Nanobody substitutions against a bacterial SnoaL-like domain-containing protein

The target is a SnoaL-like domain-containing protein from bacteria.

Target sequence: MSNEEVIRDFIAAWSRLNVDELVSFFAEDGIYHNMPTGPVQGHAALRKFIGGFINGWSETTWDVLTLMSAGDKVVAERLDRTVAHGKQIDLPCCGVFELKDGKIAVWRDYFDLATYMKPLGG

Starting nanobody binder, numbered sequentially along the chain: DVQLVESGGGLVQPGGSLRLSCAASGRTLSDYINGWFRQAPGKEREFIGAITPKGGRPYYALSEKGRFTISRDNSKNTLYLQMNSLRPEDTAVYYCAAFNLGPASPSTDFGYWGQGTLVTVSS

Modelled complex:
Amino acid sequence: MSNEEVIRDFIAAWSRLNVDELVSFFAEDGIYHNMPTGPVQGHAALRKFIGGFINGWSETTWDVLTLMSAGDKVVAERLDRTVAHGKQIDLPCCGVFELKDGKIAVWRDYFDLATYMKPLGG
Amino acid sequence: DVQLVESGGGLVQPGGSLRLSCAASGRTLSDYINGWFRQAPGKEREFIGAITPKGGRPYYALSEKGRFTISRDNSKNTLYLQMNSLRPEDTAVYYCAAFNLGPASPSTDFGYWGQGTLVTVSS
């Protein structure tokens, strides 16, 4: 399975909202780094973070707008359309993924924090 | 249990300043993203800005540029909102919140909200 296919499968997997499935895409020491908020490393920490992050999400669909790869890196520009706590959040973002042996070693996710936070108030 | 308590609200004249405080107990604020929101009468709750975990980087809603400053004193486990050049349209209940969106979050709970503090800007 190509690194591009792994990342497309990972992006699609978010719509299933299954924390264990999502964590399984990461290397054992894998890093999930939301650039505005900071990195999380390792399966135990990832499980807690992802579980807390998606808590209250009733549905999510991550639309891939651009996907490119070179070597061990995949870049995926997305529009993440999520219903969180009854509010629609449409978040443009761009992820840079570094893969090792078909697993995510590092994921840096770039987005505007205020765009995510604003709908949560209202 | 986690409690967030806002204080520092009150009546102020247009052009005045207020500093709001949000004291937290039960959990360390710097493990969360901390935000300020407000709700004016008859309006939806509005995002003002947020500060990130640990060393803290502030992010502001575009509409609040330059008048409001968010800060956090980790030694006092307290979040602040400094409001300057206040206008009658700033009249609202101001809420602090702590969200489980950061890397050091200690629980699976999404977030915590304070009860709010009223700010009235009127002559």

All structures and all effects of sequence changes described here are computed predictions, not measurements.

The first variant puts methionine in place of the binder's Leu101, a CDR3 residue that rests against target Phe53 and Tyr116 and hydrogen bonds through its backbone to Thr37. Is the prediction a gain, a loss or no change?

Result: Essentially no change, so the starting sequence remains the working design. Met101 only grazes target Thr37 and Phe49, which suggests that leucine's contacts are not essential.

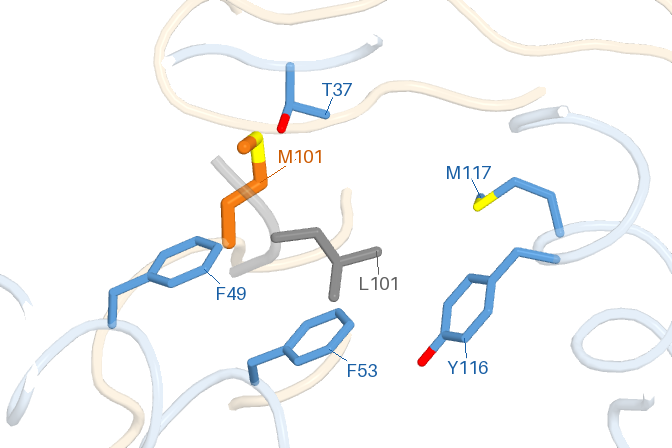
Methionine (orange) in place of binder Leu101 (gray), with target residues including Thr37, Phe49, Phe53 and Tyr116 in blue. These views use one predicted model apiece and draw its polar contacts as dashes; the text follows the consensus of the predictions, so the two can differ.

Suppose the binder has histidine in place of Tyr59 in CDR2 and leucine in place of Phe110 in CDR3. The tyrosine touches target Pro36 and Leu113, the phenylalanine His85 and Leu120. Is that a predicted upgrade?

Result: No, more of a wash. Both new residues keep the same partners, so somewhat smaller side chains seem adequate.

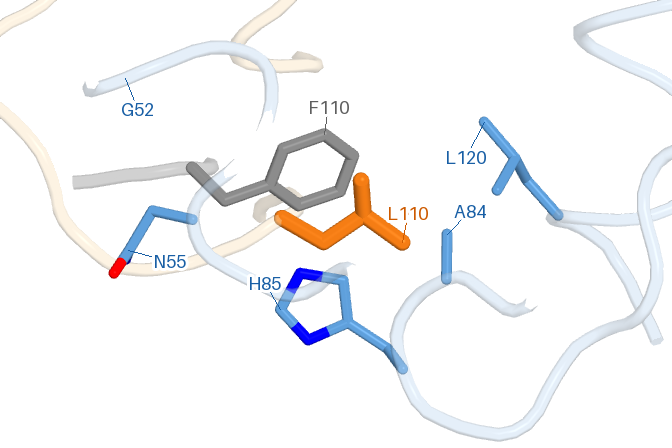
Leucine in place of binder Phe110, with target Ala84, His85 and Leu120.

Does predicted binding suffer with lysine in place of Tyr59 and tyrosine in place of CDR3's Phe99? Binder Tyr59 lies against target Pro36 and Leu113, and Phe99 against target Met117.

Result: Yes, it suffers, and the binder cannot be placed reliably. Adding a charge or a hydroxyl beside nonpolar residues may be costly, but neither substitution can be blamed alone.

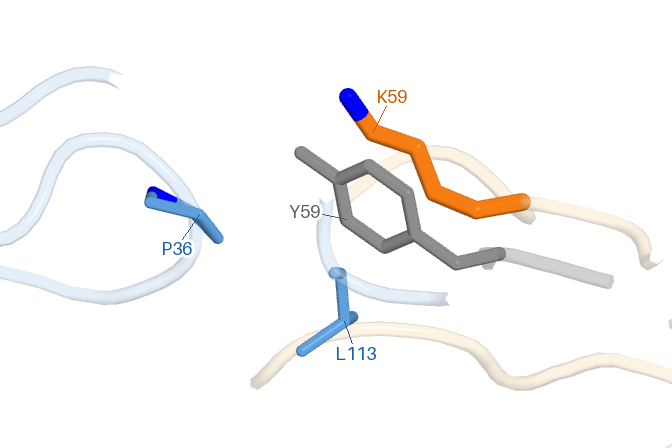
Lysine in place of binder Tyr59, with target Pro36 and Leu113.

Binder Ala50 in CDR2 just brushes target Met117. Gain, loss or no change from isoleucine in its place?

Result: A predicted loss, with no dependable model of the complex. The bulkier, branched side chain may not fit the space that alanine occupies.

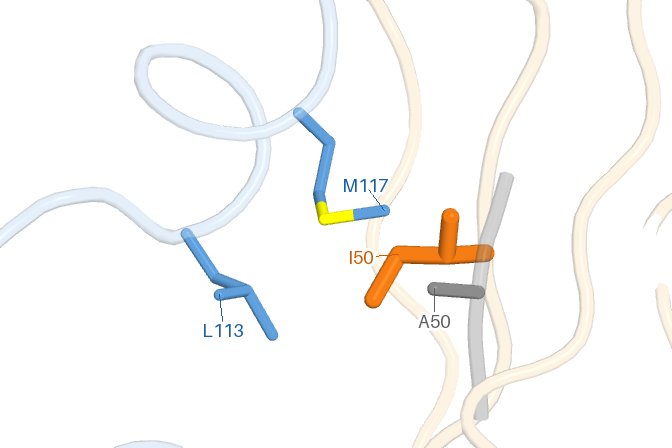
Isoleucine in place of binder Ala50, with target Leu113 and Met117.

Suppose CDR3 carries histidine in place of Phe99, which contacts target Met117, and isoleucine in place of Pro106, which skims target Lys48. Would predicted binding improve?

Result: No, this is a large downgrade, and the binder's position becomes uncertain. Polar histidine may suit the methionine poorly, or losing proline may loosen the loop; this variant cannot separate the two.

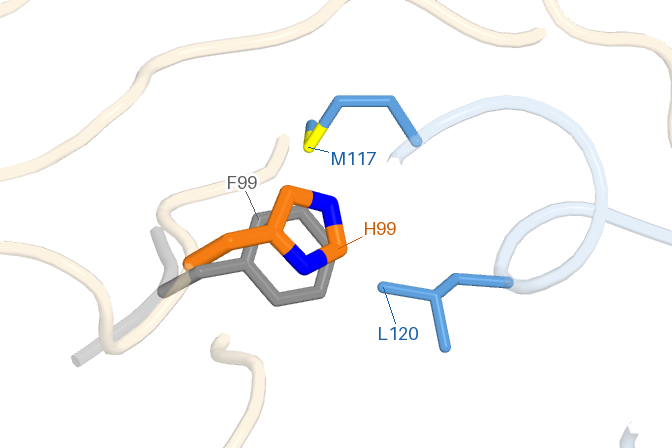
Histidine in place of binder Phe99, with target Met117 and Leu120.

Does it hurt to put phenylalanine in place of binder Leu101, the neighbor of target Phe53 and Tyr116 and hydrogen-bond partner of Thr37?

Result: No, the prediction is essentially neutral. Phe101 keeps the aromatic neighbors but not the hydrogen bond. Binder Ile33 also leaves target Thr37, while binder Tyr59 gains a hydrogen bond to the backbone of target Pro36, so the changes may offset one another.

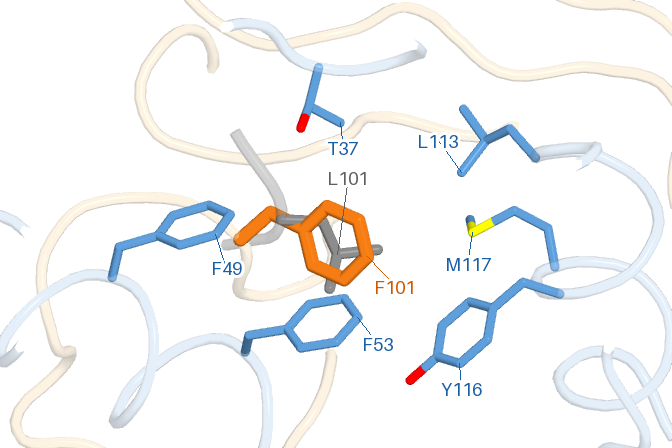
Phenylalanine in place of binder Leu101, with target Thr37, Phe53 and Tyr116.

Binder Pro103 in CDR3 sits against Thr37 and Gly38 of a target loop. With phenylalanine in its place, is there a gain, a loss or no change?

Result: A large predicted gain, and this variant becomes the working design. Phe103 touches target Thr37 and reaches Val40 and the helix residue Phe49. Binder Ile33 trades target Thr37 for Leu113, and binder Thr52 now meets Thr37. The ring probably covers a hydrophobic patch beyond proline's reach.

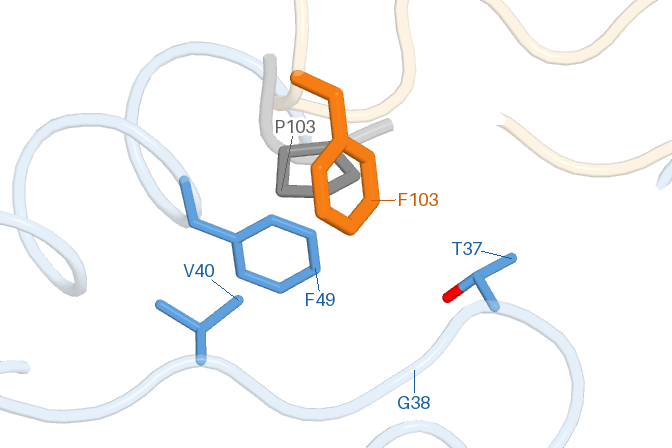
Phenylalanine in place of binder Pro103, with the old binder laid onto the new pose beside target Thr37, Gly38, Val40 and Phe49.

Suppose leucine goes in place of binder Thr52, the CDR2 residue now touching target Thr37. Is that an upgrade?

Result: No, a large predicted downgrade. Leu52 still touches Thr37, so the contacts do not explain the drop. The site may prefer a small or polar side chain.

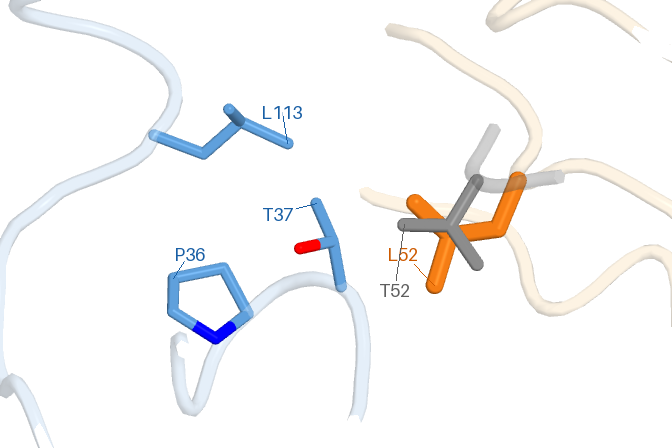
Leucine in place of binder Thr52, with target Pro36, Thr37 and Leu113.

Is there a cost to threonine in place of CDR2's Arg57 together with leucine in place of binder Phe103? The arginine grazes target Met35 and Pro36, and the phenylalanine covers Thr37, Val40 and Phe49.

Result: Yes, predicted binding suffers. Thr57 makes no consistent contact, Leu103 keeps target Thr37 and Phe49 but misses Val40, and binder Thr52 loses Thr37. Leucine's shorter reach is a plausible cause, though removing arginine may also matter.

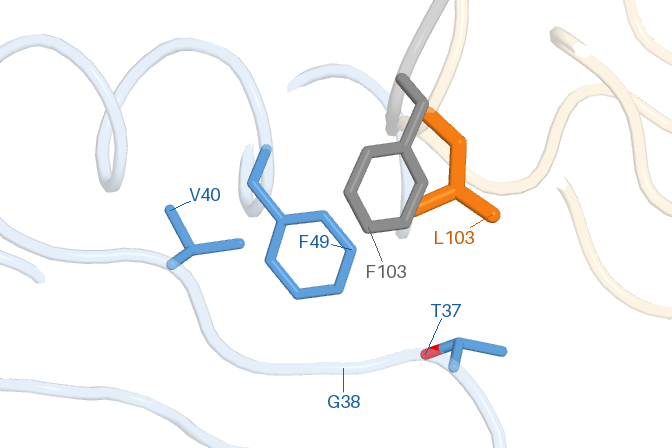
Leucine in place of binder Phe103, with target Thr37, Gly38, Val40 and Phe49.

Gain, loss or no change from methionine in place of binder Thr52, which leans on target Thr37?

Result: A predicted loss. Met52 touches target Thr37 and Leu113, but binder Ile33 loses Leu113 and Met117. Binder Tyr59 exchanges target Pro36 for Ala114 and a hydrogen bond to Asp112. Like leucine, methionine may be too large here, and it appears to disturb its neighbors.

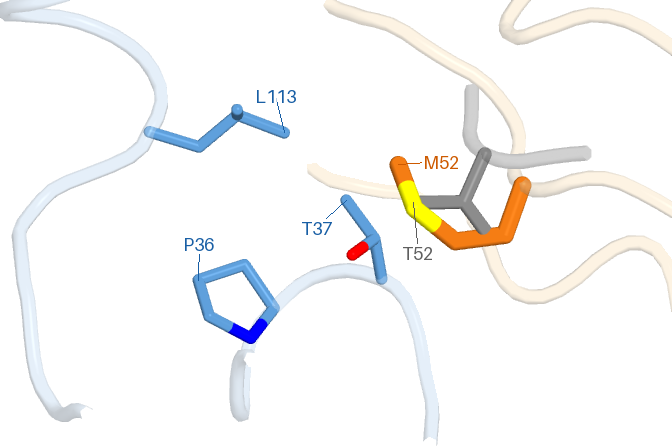
Methionine in place of binder Thr52, with target Pro36, Thr37 and Leu113.

Suppose the binder takes valine in place of CDR1's Ile33, which touches target Leu113 and Met117, and methionine in place of Leu101, which touches target Phe53 and Tyr116. Would that be an upgrade?

Result: Yes, a predicted upgrade, and both substitutions join the working design. Val33 keeps target Met117, while Met101 lies against Leu113 and Tyr116. Methionine alone is neutral in the starting design, so the benefit may come from valine or from how methionine fits with Val33 and Phe103 present.

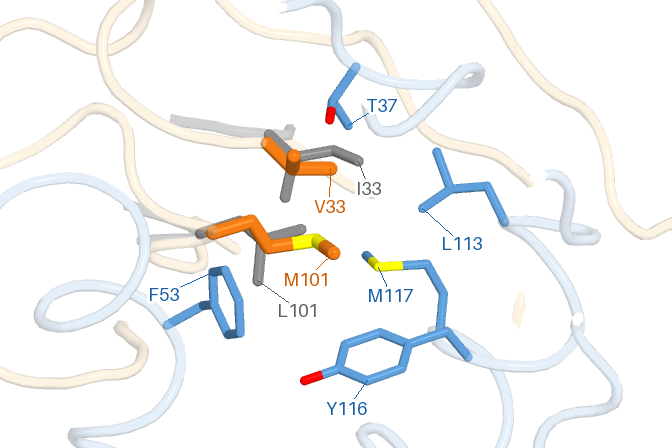
Methionine in place of binder Leu101 and valine in place of Ile33, with target Phe53, Leu113, Tyr116 and Met117.

Binder Asn100 in CDR3 rests on Gly52 of a target helix. Does tyrosine in its place hurt?

Result: Yes, predicted binding suffers badly. Tyr100 stays on Gly52 and binder Met101 gains target Phe53. However, binder Thr52 loses target Thr37, binder Phe103 loses Val40, and binder Tyr59 loses a hydrogen bond to the Pro36 backbone. Glycine allows a close approach, so a bulky ring may push the surrounding loops out of position.

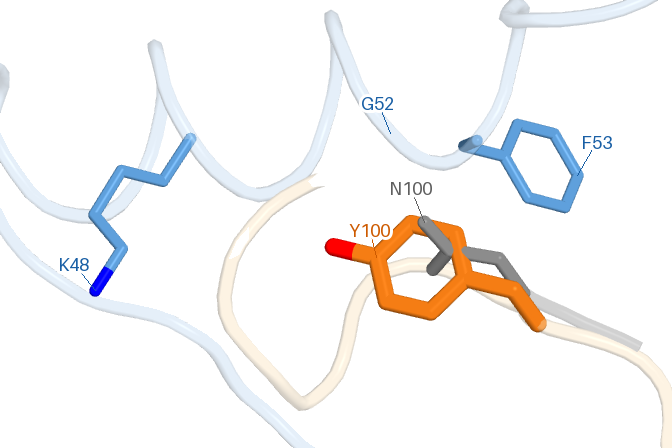
Tyrosine in place of binder Asn100, with target Lys48, Gly52 and Phe53.

Binder Phe99 now contacts target Met117 and Leu120. Does leucine in its place bring a gain, a loss or no change?

Result: A predicted loss. Leu99 has the same partners, so the contacts alone give no explanation. A broad, flat ring may cover this helix surface more fully.

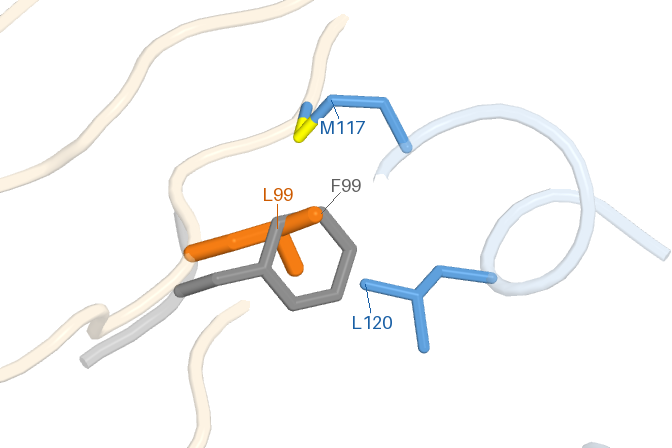
Leucine in place of binder Phe99, with target Met117 and Leu120.

Suppose leucine stands in place of Gly111, a CDR3 residue with no consistent target contact. Is that a predicted upgrade?

Result: No, more of a wash, and glycine stays. Leu111 reaches target His85 and binder Phe110 adds target Ala84, but these contacts may be too peripheral to matter.

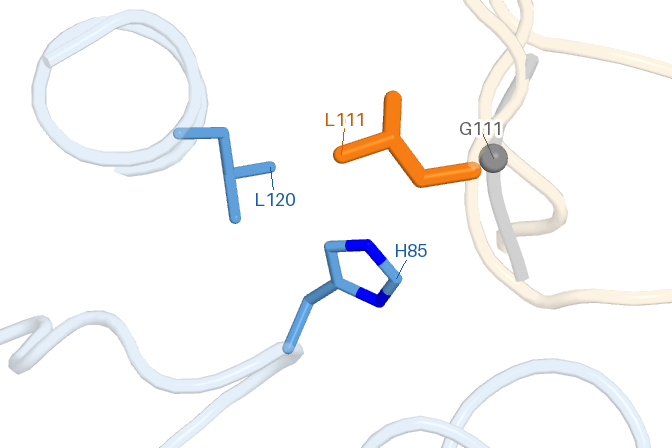
Leucine in place of binder Gly111, with target His85 and Leu120.

Does it hurt to have glutamine in place of binder Asn100, against target Gly52?

Result: Yes, predicted binding is worse. Gln100 still meets Gly52, leaving no clear cause in the contacts. Since glutamine keeps the amide and tyrosine also does poorly, extra size is the likely problem.

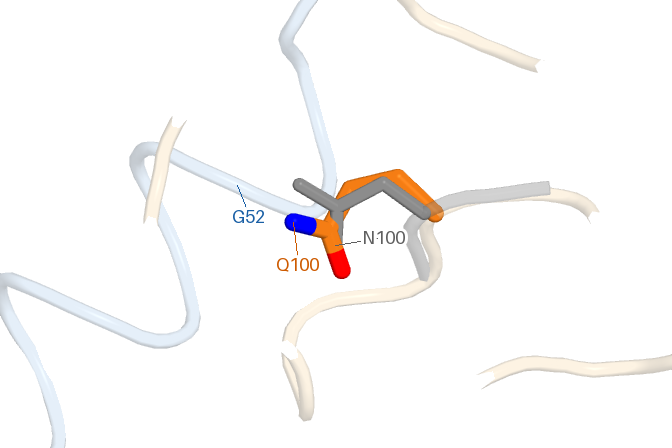
Glutamine in place of binder Asn100, with target Gly52.

Binder Phe110 now lies against target Gly56, His85 and Leu120. Gain, loss or no change from tyrosine in its place?

Result: No real predicted change, so it is not kept. Tyr110 retains those partners and adds target Phe53, Ala84 and a hydrogen bond to Tyr116, while binder Ala50 meets target Met117. The cost of taking the hydroxyl out of water may cancel the benefit.

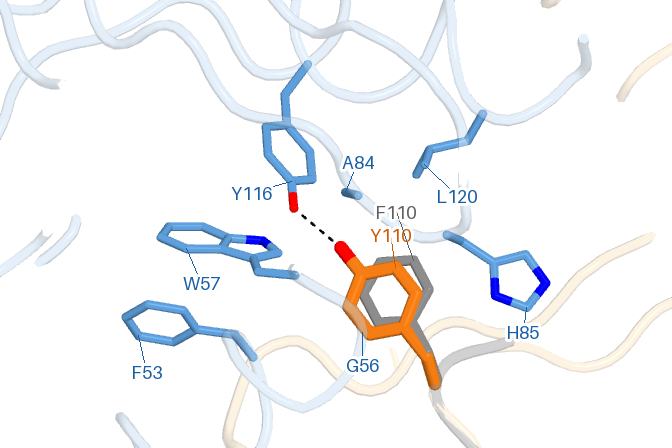
Tyrosine in place of binder Phe110, with target Phe53, Gly56, Ala84, His85, Tyr116 and Leu120.

Suppose serine goes in place of that same Phe110, beside target Gly56, His85 and Leu120. Would that be an upgrade?

Result: Yes, a predicted upgrade, and it enters the working design. Ser110 only brushes target Asn55, Gly56 and His85, but binder Phe37, Ala50 and Phe99 gain contacts with target Leu120, Met117 and His85, respectively. Leucine and tyrosine are neutral here, so it may take a much smaller residue to let the rest of the binder settle closer.

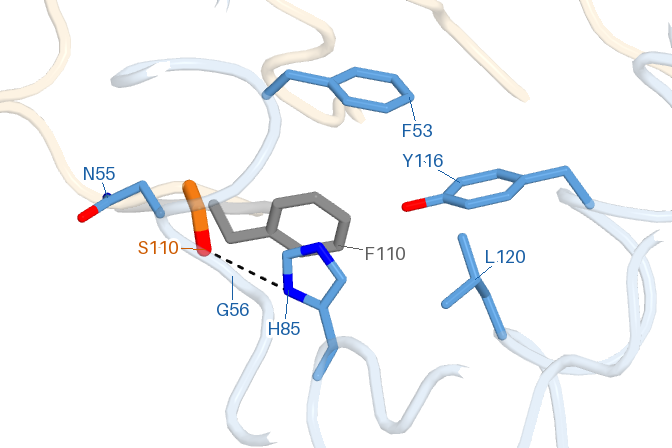
Serine in place of binder Phe110, with target Asn55, Gly56, His85 and Leu120.

The best design has valine in place of Ile33, methionine in place of Leu101, phenylalanine in place of Pro103 and serine in place of Phe110. It is predicted to be far better than the start, and its interface is modelled with confidence.

Final sequence: DVQLVESGGGLVQPGGSLRLSCAASGRTLSDYVNGWFRQAPGKEREFIGAITPKGGRPYYALSEKGRFTISRDNSKNTLYLQMNSLRPEDTAVYYCAAFNMGFASPSTDSGYWGQGTLVTVSS

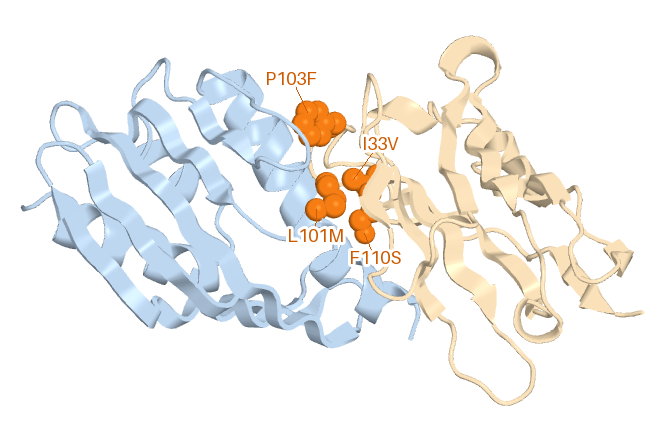
The final complex, with the target pale blue, the binder pale orange and side chains that differ from the start as orange spheres.

The predictions favor a binder that covers two largely hydrophobic areas of this target. One is the patch of target Thr37, Gly38, Val40 and Phe49, where phenylalanine at binder position 103 brings the largest gain, with binder Thr52 and Pro53 also resting on Thr37. The other is the target helix from Leu113 to Gly121. It is met by the binder's framework residues Phe37, Arg45, Phe47 and Trp113, all untested by substitution, and by its CDR residues Val33, Ala50, Tyr59, Phe99 and Met101. Phenylalanine is the preferred residue among those tried at 99, and valine at 33 with methionine at 101 is favored as a pair.

Around these anchors, the predictions favor compact binder side chains: alanine at 50, threonine at 52, asparagine at 100 and serine at 110. They disfavor extra bulk at 50, 52 and 100. Lysine at 59 and leucine at 103 are also suspect, although each appears only alongside another substitution. Added contacts near target Ala84 and His85 do not by themselves improve predicted binding, so a side chain is best judged by how the whole interface fits around it.